Nanobody variants against an Escherichia coli metal-binding protein

A methionine on a helix, with aromatic residues on either side, sat at the center of the site on the target, a metal-binding protein from Escherichia coli. The binder was a nanobody (VHH). All structures and binding outcomes here were predicted by a computer model, and none was measured.

Target sequence: MKTGPLNESELEWLDDILTKYNTDHAILDVAELDGLLTAVLSSPQEIEPAQWLVAVWGGADYVPRWASEKEMTRFMNLAFQHMADTAERLNEFPEQFEQLFGLREVDGSELTIVEEWCFGYMRGVALSD

Starting nanobody: QVQLQESGGGLVQAGGSLRLSCAASGNTDNILAVGWYRQAPGKERELVAGITSEGITRYADSVKGRFTISRDNAKNTVYLQMNSLKPEDTAVYYCAVLQLDLSGDPTVEEYWGQGTQVTVSS

Backbone model:
């Protein structure tokens, strides 16, 4: 697993895989994934990877029947890389919180947070007690 | 700090209706979203419905078409209208808010109500 932020093509690939295996139970896109992982990382309770990986799909019954082992492995590697990068941003560089999701305007304008991010976060909140 | 007070729970027969309320007080600035969660004994906590500051809503599949989340900004209150209730809806229902804290570096904080019991009998 490499380190650092996902590049544009890696983010696009994650969006594509979430669309490919989309169900009414799964998260919709990378913005929702980021909200979920931010909530997991912010939890005072340690959330195991198996728990939040299952939550991406909405439960164990909805985990994809992956087309290949390579496809599954790439998804997991990119998700873990993104989680590690998010953890670094939250703990070391909190001013970078906004880089993935929406414009923030401070000069008299309203701040905007992407709606999908909020729903991802709310899903992740359900994982902690 | 925002403080939340849930109300409206109780005992109702299957097919009946209840309206839950989540009243926010204290610091209500920068609330990003409000979610209703439920937890039945021995079950994992489930997000039932959510509403964002822009008014976008989402529902768990198990409650779509039966439950409606809404917001009255003048009263700082979010409602969960629960129709066509089933015994499977029996749980403690919690509201939670996501609040953006801009006092230092930006953070998102979650705050919870105390919970309200909903019991649906056959």
């Amino acid at each position: 697993m490499k380190t650092g932020p996902l590049n544009e093509s890696e983010l696009e690939w994650l969006d594509d895989i979430l669309t490919k295996y989309n169900t009414d139970h799964a998260i919709l896109d990378v913005a929702e994934l980021d909200g979920l992982l931010t909530a997991v990382l912010s939890s005072p309770q340690e959330i195991e990877p198996a728990q939040w990986l299952v939550a991406v799909w909405g439960g164990a019954d909805y985990v994809p029947r992956w087309a290949s082992e390579k496809e599954m492995t790439r998804f997991m590697n990119l998700a873990f890389q993104h989680m590690a990068d998010t953890a670094e941003r939250l703990n070391e560089f909190p001013e970078q919180f906004e880089q993935l999701f929406g414009l923030r305007e401070v000069d008299g304008s309203e701040l905007t947070i992407v709606e999908e991010w909020c729903f991802g976060y709310m899903r992740g909140v359900a994982l902690s007690d | 700090q925002v403080q939340l007070q849930e109300s409206g729970g109780g005992l109702v027969q299957a097919g009946g209706s209840l309206r839950l309320s989540c009243a926010a007080s204290g610091n209500t600035d920068n609330i990003l979203a409000v979610g209703w969660y439920r937890q039945a004994p021995g079950k994992e906590r489930e997000l039932v419905a959510g509403i964002t500051s822009e008014g976008i809503t989402r529902y768990a599949d198990s409650v779509k078409g039966r439950f409606t989340i809404s917001r009255d900004n003048a009263k700082n209150t979010v409602y969960l209208q629960m129709n066509s209730l089933k015994p499977e809806d029996t749980a403690v229902y919690y509201c939670a808010v996501l609040q953006l804290d801009l006092s230092g570096d930006p953070t998102v904080e979650e705050y919870w109500g105390q919970g309200t019991q909903v019991t649906v009998s056959s």

Residues are numbered sequentially along each chain, without an antibody numbering scheme. In the starting model, binder A33, Y37, L47 and L98 surrounded that methionine, target M122. The binder's CDR2 loop lay against target E115 and F119, and its CDR3 loop reached target F97, W117 and Y121. Every mutation was in the binder, and each variant was made from the template, meaning the best design up to that point.

The first variant carried L98W in CDR3, where the leucine had rested against target Y121 and M122. Think of this mutation as a large downgrade to predicted binding. The model could not place the variant reliably, so its contacts were unknown. Tryptophan's fused rings may have been too large for the space beside the target helix.

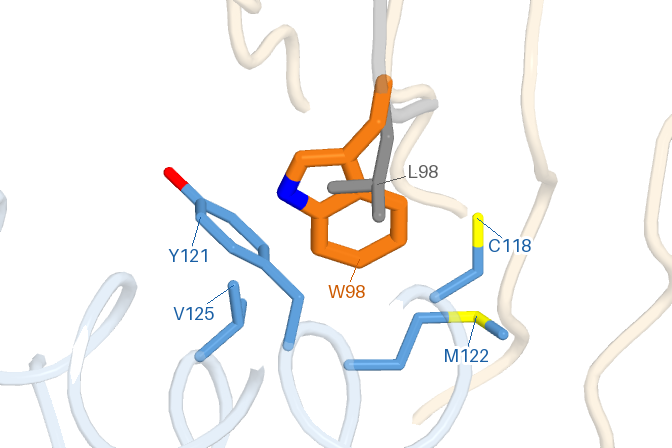
L98W laid onto the template's pose, with the old side chain in gray, the new one in orange, and target C118, Y121, M122 and V125 in blue. Throughout, dashed lines are the polar contacts of just the one model drawn; the discussion ignores those that don't recur across predictions.

A33D replaced a CDR1 alanine that lay against target M122. I'd call it a heavy loser for predicted binding. Again no reliable pose emerged. A carboxylate is costly to strip of water, and the nonpolar methionine probably offered nothing in return. The starting design remained the template.

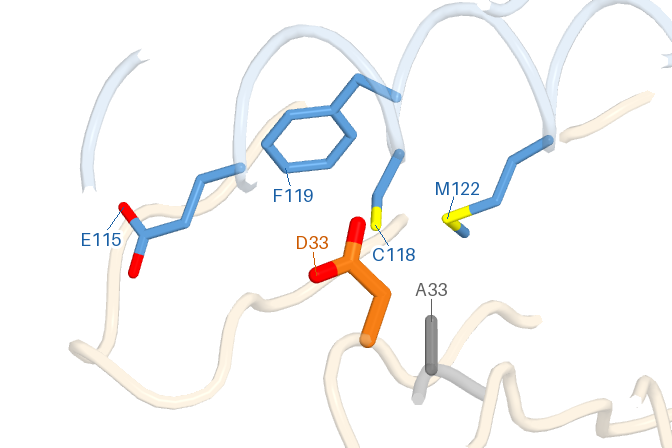
A33D beside target E115, C118, F119 and M122.

T28I and P106N came together. Binder T28 in CDR1 had no lasting contact with the target, and P106 in CDR3 only grazed target E98. Relative to the template, the pair made the modelled interaction stronger, and both mutations were carried forward. Binder I28 still made no consistent contact, while the backbone of N106 hydrogen-bonded to target Q99. Elsewhere, binder R45 gained a hydrogen bond to the backbone of target V125, and binder T52 lost its bond to target E115. Replacing proline frees a backbone NH and loosens a loop, which may have helped, although neither mutation was tested alone.

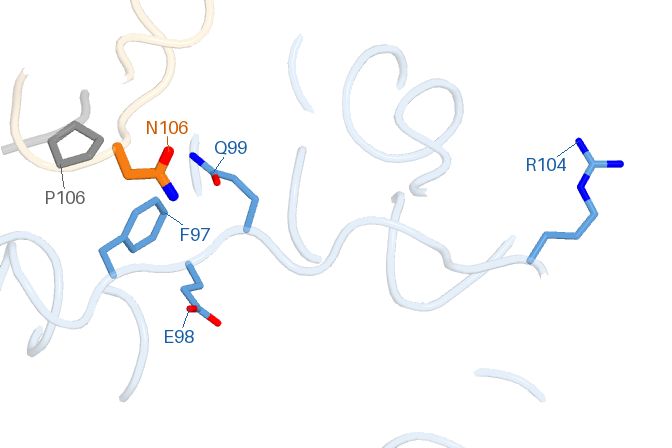
P106N beside target F97, E98, Q99 and R104.

The next variant combined A33L with L100V. In the new template, binder A33 touched target C118 and M122, and L100 in CDR3 brushed target Q99. My read on the prediction was a probable large loss in affinity. Binder L33 reached target F119 as well, and V100 had no stable contact. Meanwhile, binder Y37 lost target V125 and binder L47 lost target M122. The longer side chain at position 33 may have propped the framework away from the helix, which would fit the result for A33D, but L100V could have contributed.

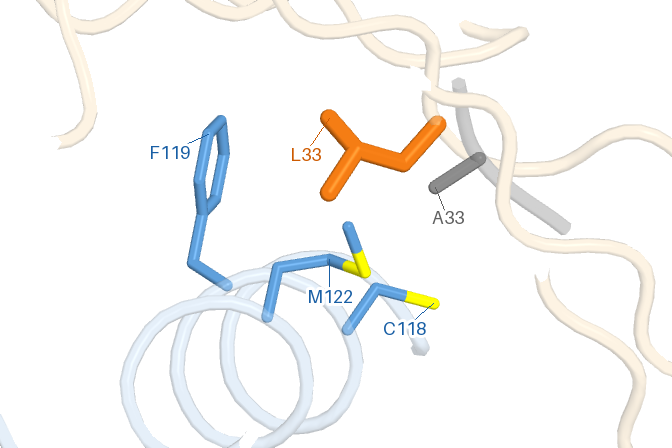
A33L beside target C118, F119 and M122.

L100F alone changed the leucine that brushed target Q99. As modelled, it appeared to impair binding, and the template was kept. The new ring lay against target F101. That looked like a reasonable aromatic pairing, so the contacts did not explain the loss.

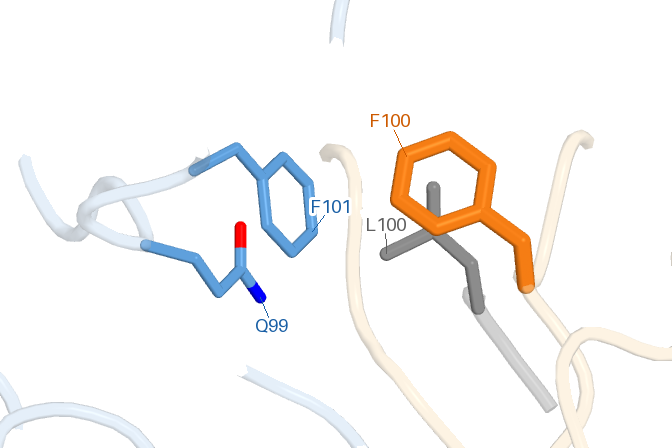
L100F beside target Q99 and F101.

T52N and L98Y altered a CDR2 threonine that lay against target E115 and F119, and the leucine that now touched target C118 and Y121. Introducing them gave a steep decline in predicted binding. Binder N52 kept the same neighbors and Y98 added target M122, but the pose shifted. Despite new contacts around target V114 and E115, binder A33 came away from target C118 and M122, and binder Y37 from target A126. Making room for the tyrosine and its hydroxyl may have displaced the center of the interface, though the asparagine could not be cleared.

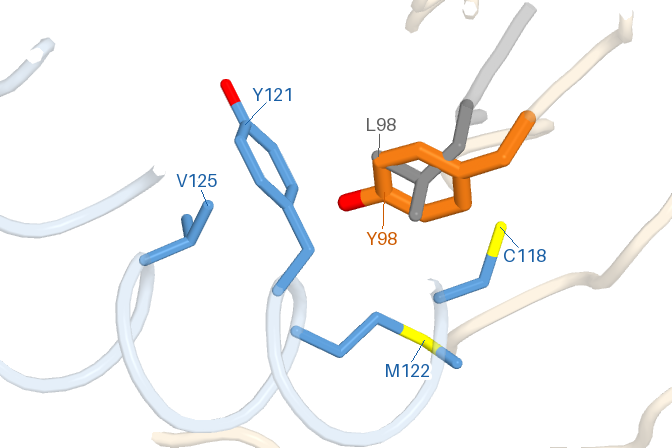
L98Y beside target C118, Y121, M122 and V125.

R58K was paired with L98P. Binder R58 in CDR2 formed a salt bridge with target E32 and leaned on target F119, while binder L98 met target C118 and Y121. This pair was best thought of as a downgrade to computed binding. The lysine preserved the arginine's contacts, but the proline touched only target Y121. Binder Y37 and R45 lost their hydrogen bonds to the backbone of target M122 and V125. Proline's short, constrained ring may have unsettled the nearby framework, but its effect was not isolated.

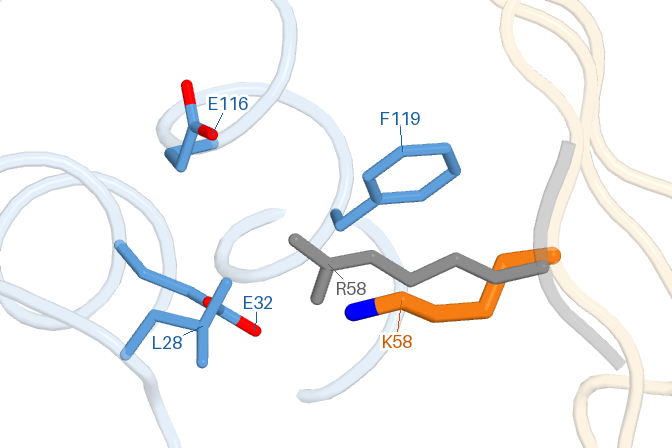
R58K beside target L28, E32, E116 and F119.

V34G and I51T changed a CDR1 valine that skimmed target M122 and a CDR2 isoleucine with no regular target contact. I'd call the pair a loser for modelled binding. Binder G34 still skimmed target M122, and T51 came just within reach of target F119, so the contacts explained little. These positions usually face a nanobody's core, and smaller or more polar residues may have given the loops less support.

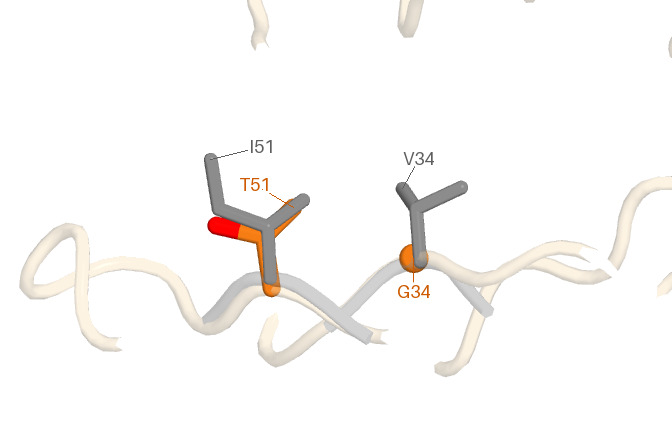
V34G and I51T, with no target residue close enough to be drawn.

S53R in CDR2 came with T107M in CDR3. The serine had made slight contact with target V114, and the threonine with target Q99. Compared with the template, the predicted interaction was stronger, and this variant became the template. Binder R53 lay against target V114, and M107 settled against target L90 and F97. Binder V108 also gained contact with target Q99, and binder E110 with target Y121. Both longer side chains plausibly covered nonpolar surface that the short ones had missed, though their shares of the gain were unknown.

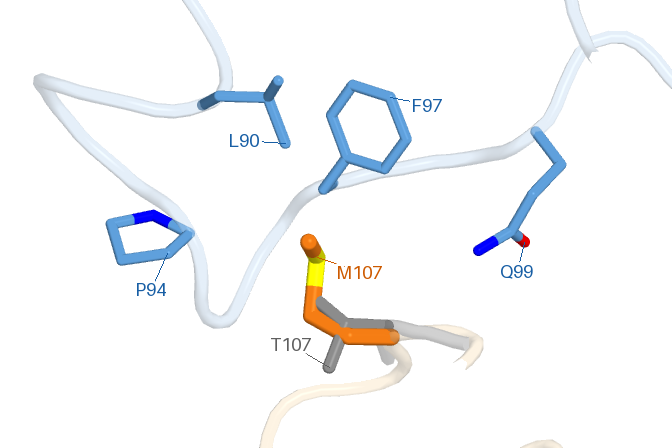
T107M beside target L90, P94, F97 and Q99.

I56S replaced a CDR2 isoleucine lying against target E115 and F119. Here my read of the model was a probable gain in affinity, and the mutation joined the template. The serine kept both neighbors and added a hydrogen bond to target E115. Nearby, binder E54 gained contact with target V114 and hydrogen bonds to the backbone of target V114 and E115. A small hydroxyl side chain probably suited the glutamate better than a branched hydrocarbon, and may have let the loop sit closer.

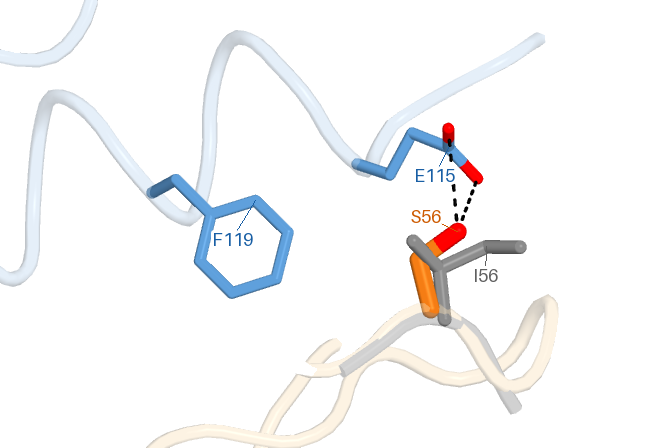
I56S beside target E115 and F119.

E54G and M107T removed the glutamate bonded to the backbone of target V114 and E115, and the methionine covering target L90 and F97. In the model, the combination appeared to weaken binding. Binder G54 bonded to target E115 through its own backbone, and T107 kept target F97 but not L90. The hydrogen bonds from binder S56 to target E115 and from binder E110 to target Y121 also disappeared. Either shortened side chain could have accounted for the loss.

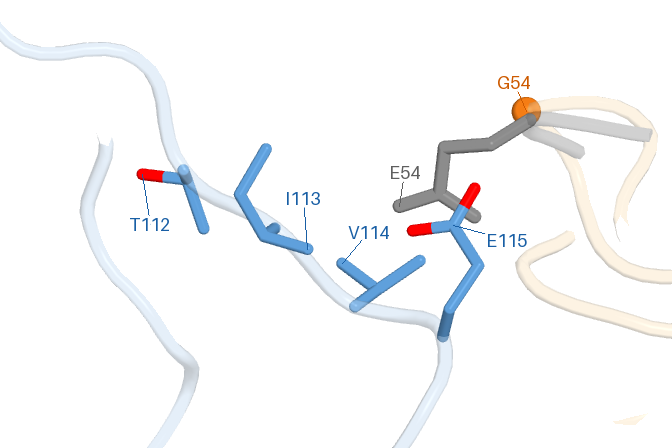
E54G beside target T112, I113, V114 and E115.

R53S and S56I restored two starting residues. In the template, binder R53 touched target V114 and bonded to the backbone of target T112, while binder S56 bonded to target E115. Putting the old residues back brought a decline in predicted binding. Binder S53 hardly reached target V114, I56 touched target E115 without a hydrogen bond, and binder E54 lost its bonds to the target backbone. This mirrored I56S and suggested that the placement of E54 depended on its neighbors in the loop.

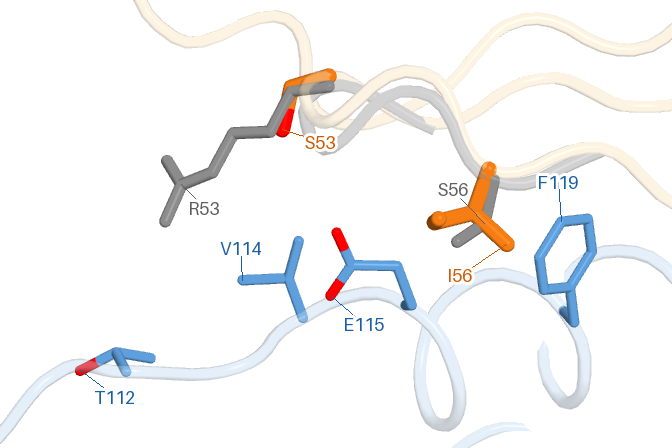
S56I and R53S beside target T112, V114, E115 and F119.

L100A and V108F both fell in CDR3, where the leucine brushed target Q99 and the valine sat against target Q99 and W117. Think of the pair as a severe downgrade to expected binding. Binder A100 made no lasting contact, whereas F108 reached target T38, F97, L103, W117 and Y121. However, binder L32 and A33 both lost target C118, and binder R45 lost its bond to target V125. The ring may have found room at the expense of the central contacts, although the alanine could also have mattered.

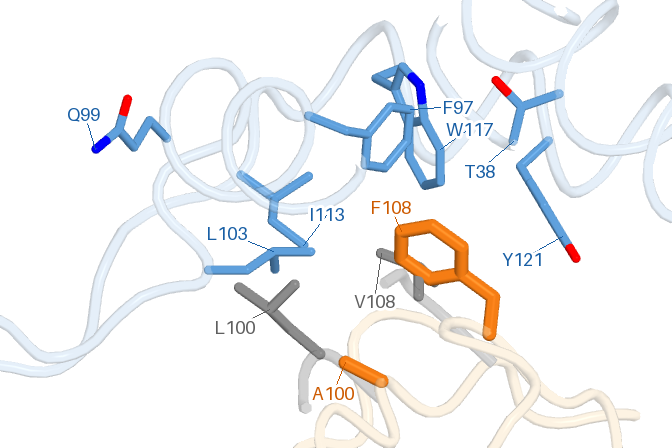
V108F and L100A beside target T38, F97, Q99, L103, I113, W117 and Y121.

E54F was combined with D105G. Binder E54 held the backbone of target V114 and E115, and D105 in CDR3 lay at the edge of target P94 and E95. On the prediction, I'd call this variant a loser by a wide margin. Binder F54 rested against target L111 and E115, and G105 had no persistent contact. Binder R53 lost target V114, and binder L32 and A33 lost target C118. A phenyl ring cannot replace a carboxylate's hydrogen bonds, which seemed a likely cause, though the glycine may also have loosened CDR3.

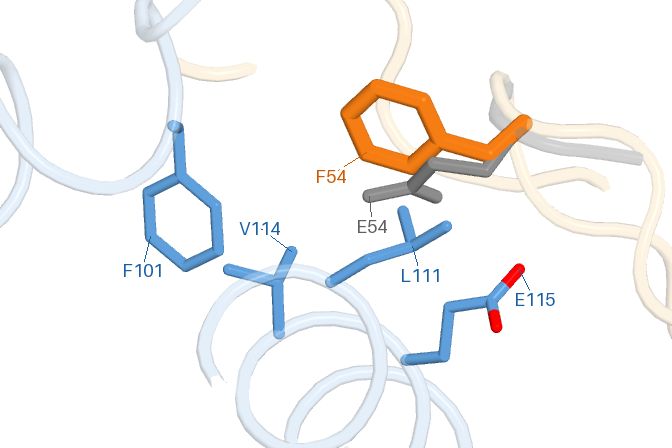
E54F, with the old binder laid onto the new pose, beside target F101, L111, V114 and E115.

E54R and S56K put positive charges in place of the glutamate and serine that hydrogen-bonded around target E115. Relative to the template, they made the computed interaction much weaker. Binder K56 formed a salt bridge with target E116, but R54 only grazed target L111 and E115, and the old hydrogen bonds at both positions were gone. Although binder E54 had sat close to a like charge on target E115, the fit of the loop apparently mattered more than complementary charge.

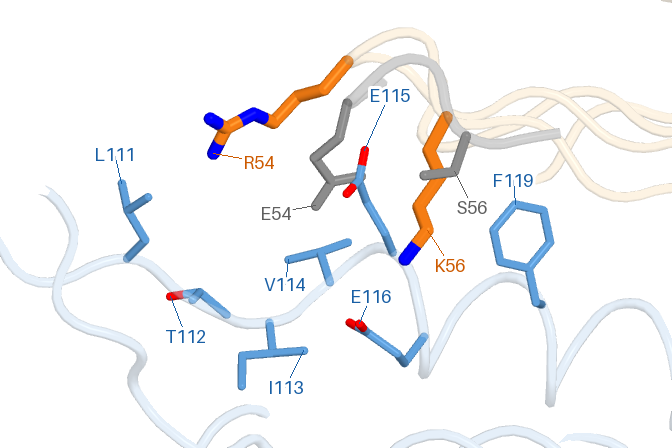
E54R and S56K beside target L111, V114, E115, E116 and F119.

E54R was also tried with E110F. Binder E54 held the target backbone as before, and E110 in CDR3 touched and hydrogen-bonded to target Y121. My read was a probable loss in predicted affinity. Binder R54 lay against target E115 and F110 against target Y121 and V125, with neither keeping the hydrogen bonds. Binder R53 again lost target V114. Trading well-placed polar bonds for simple packing probably cost more than it returned, though the two mutations could not be separated.

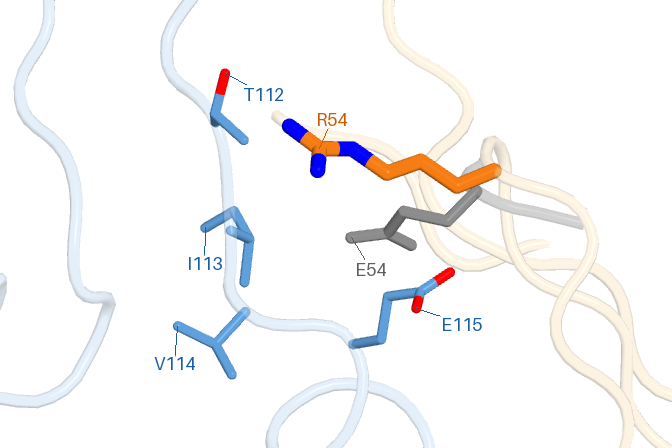
E54R beside target T112, I113, V114 and E115.

L98F and L100M changed the leucine lying on target C118, Y121 and M122 and the one brushing target Q99. As modelled, they appeared to leave binding about the same, and the template was kept. Binder F98 exchanged target C118 for V125, and M100 rested against target Q99 and F101. Binder N106 lost a bond to the backbone of target F97, and binder V108 lost target Q99, so gains and losses may have cancelled. Position 98 could evidently accept a plain phenyl ring, at least alongside M100.

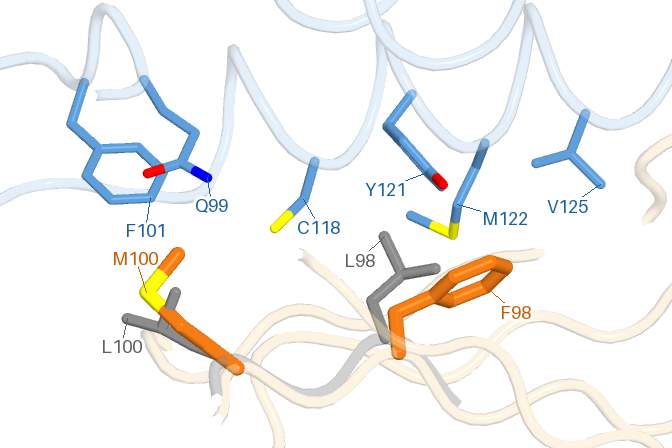
L98F and L100M beside target Q99, F101, C118, Y121, M122 and V125.

The best design overall carried T28I, S53R, I56S, P106N and T107M. It was predicted to bind far better than the starting nanobody, and its interface was modelled with confidence.

Final nanobody: QVQLQESGGGLVQAGGSLRLSCAASGNIDNILAVGWYRQAPGKERELVAGITREGSTRYADSVKGRFTISRDNAKNTVYLQMNSLKPEDTAVYYCAVLQLDLSGDNMVEEYWGQGTQVTVSS

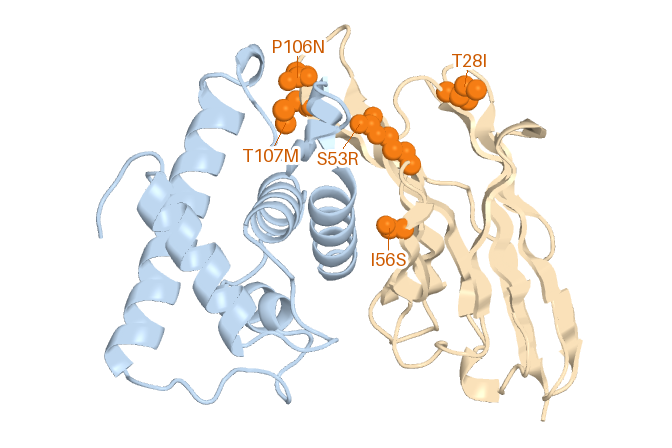
The final complex, with the target in pale blue, the binder in pale orange, and the side chains that differ from the start as orange spheres.

The predictions favored a close, nonpolar fit around target C118, Y121, M122 and V125. On the binder this meant a small alanine at 33, leucine or perhaps phenylalanine at 98, and L32, Y37, L47 and W112 around them. Binder Y37 and R45 added hydrogen bonds to the target backbone. Around target V114, E115 and F119, the favored CDR2 was polar, with arginine at 53, a glutamate at 54 able to bond to backbone, and serine at 56, the only gain traced to a single mutation. Binder R58 bridged to target E32. In CDR3, the favored set was a hydrogen-bonding asparagine at 106, a methionine at 107 long enough to reach target L90, a compact valine at 108, and a glutamate at 110 bonded to target Y121.

The predictions disfavored tryptophan at binder position 98, aspartate at 33 and phenylalanine at 100, each tested alone. Paired mutations also argued, less directly, against leucine at 33, tyrosine or proline at 98, a ring at 108, replacing E54, and trimming V34 and I51. Several variants gained contacts at the mutated residue while losing established ones elsewhere, so the predictions favored additions that left the nanobody seated on the helix around target M122.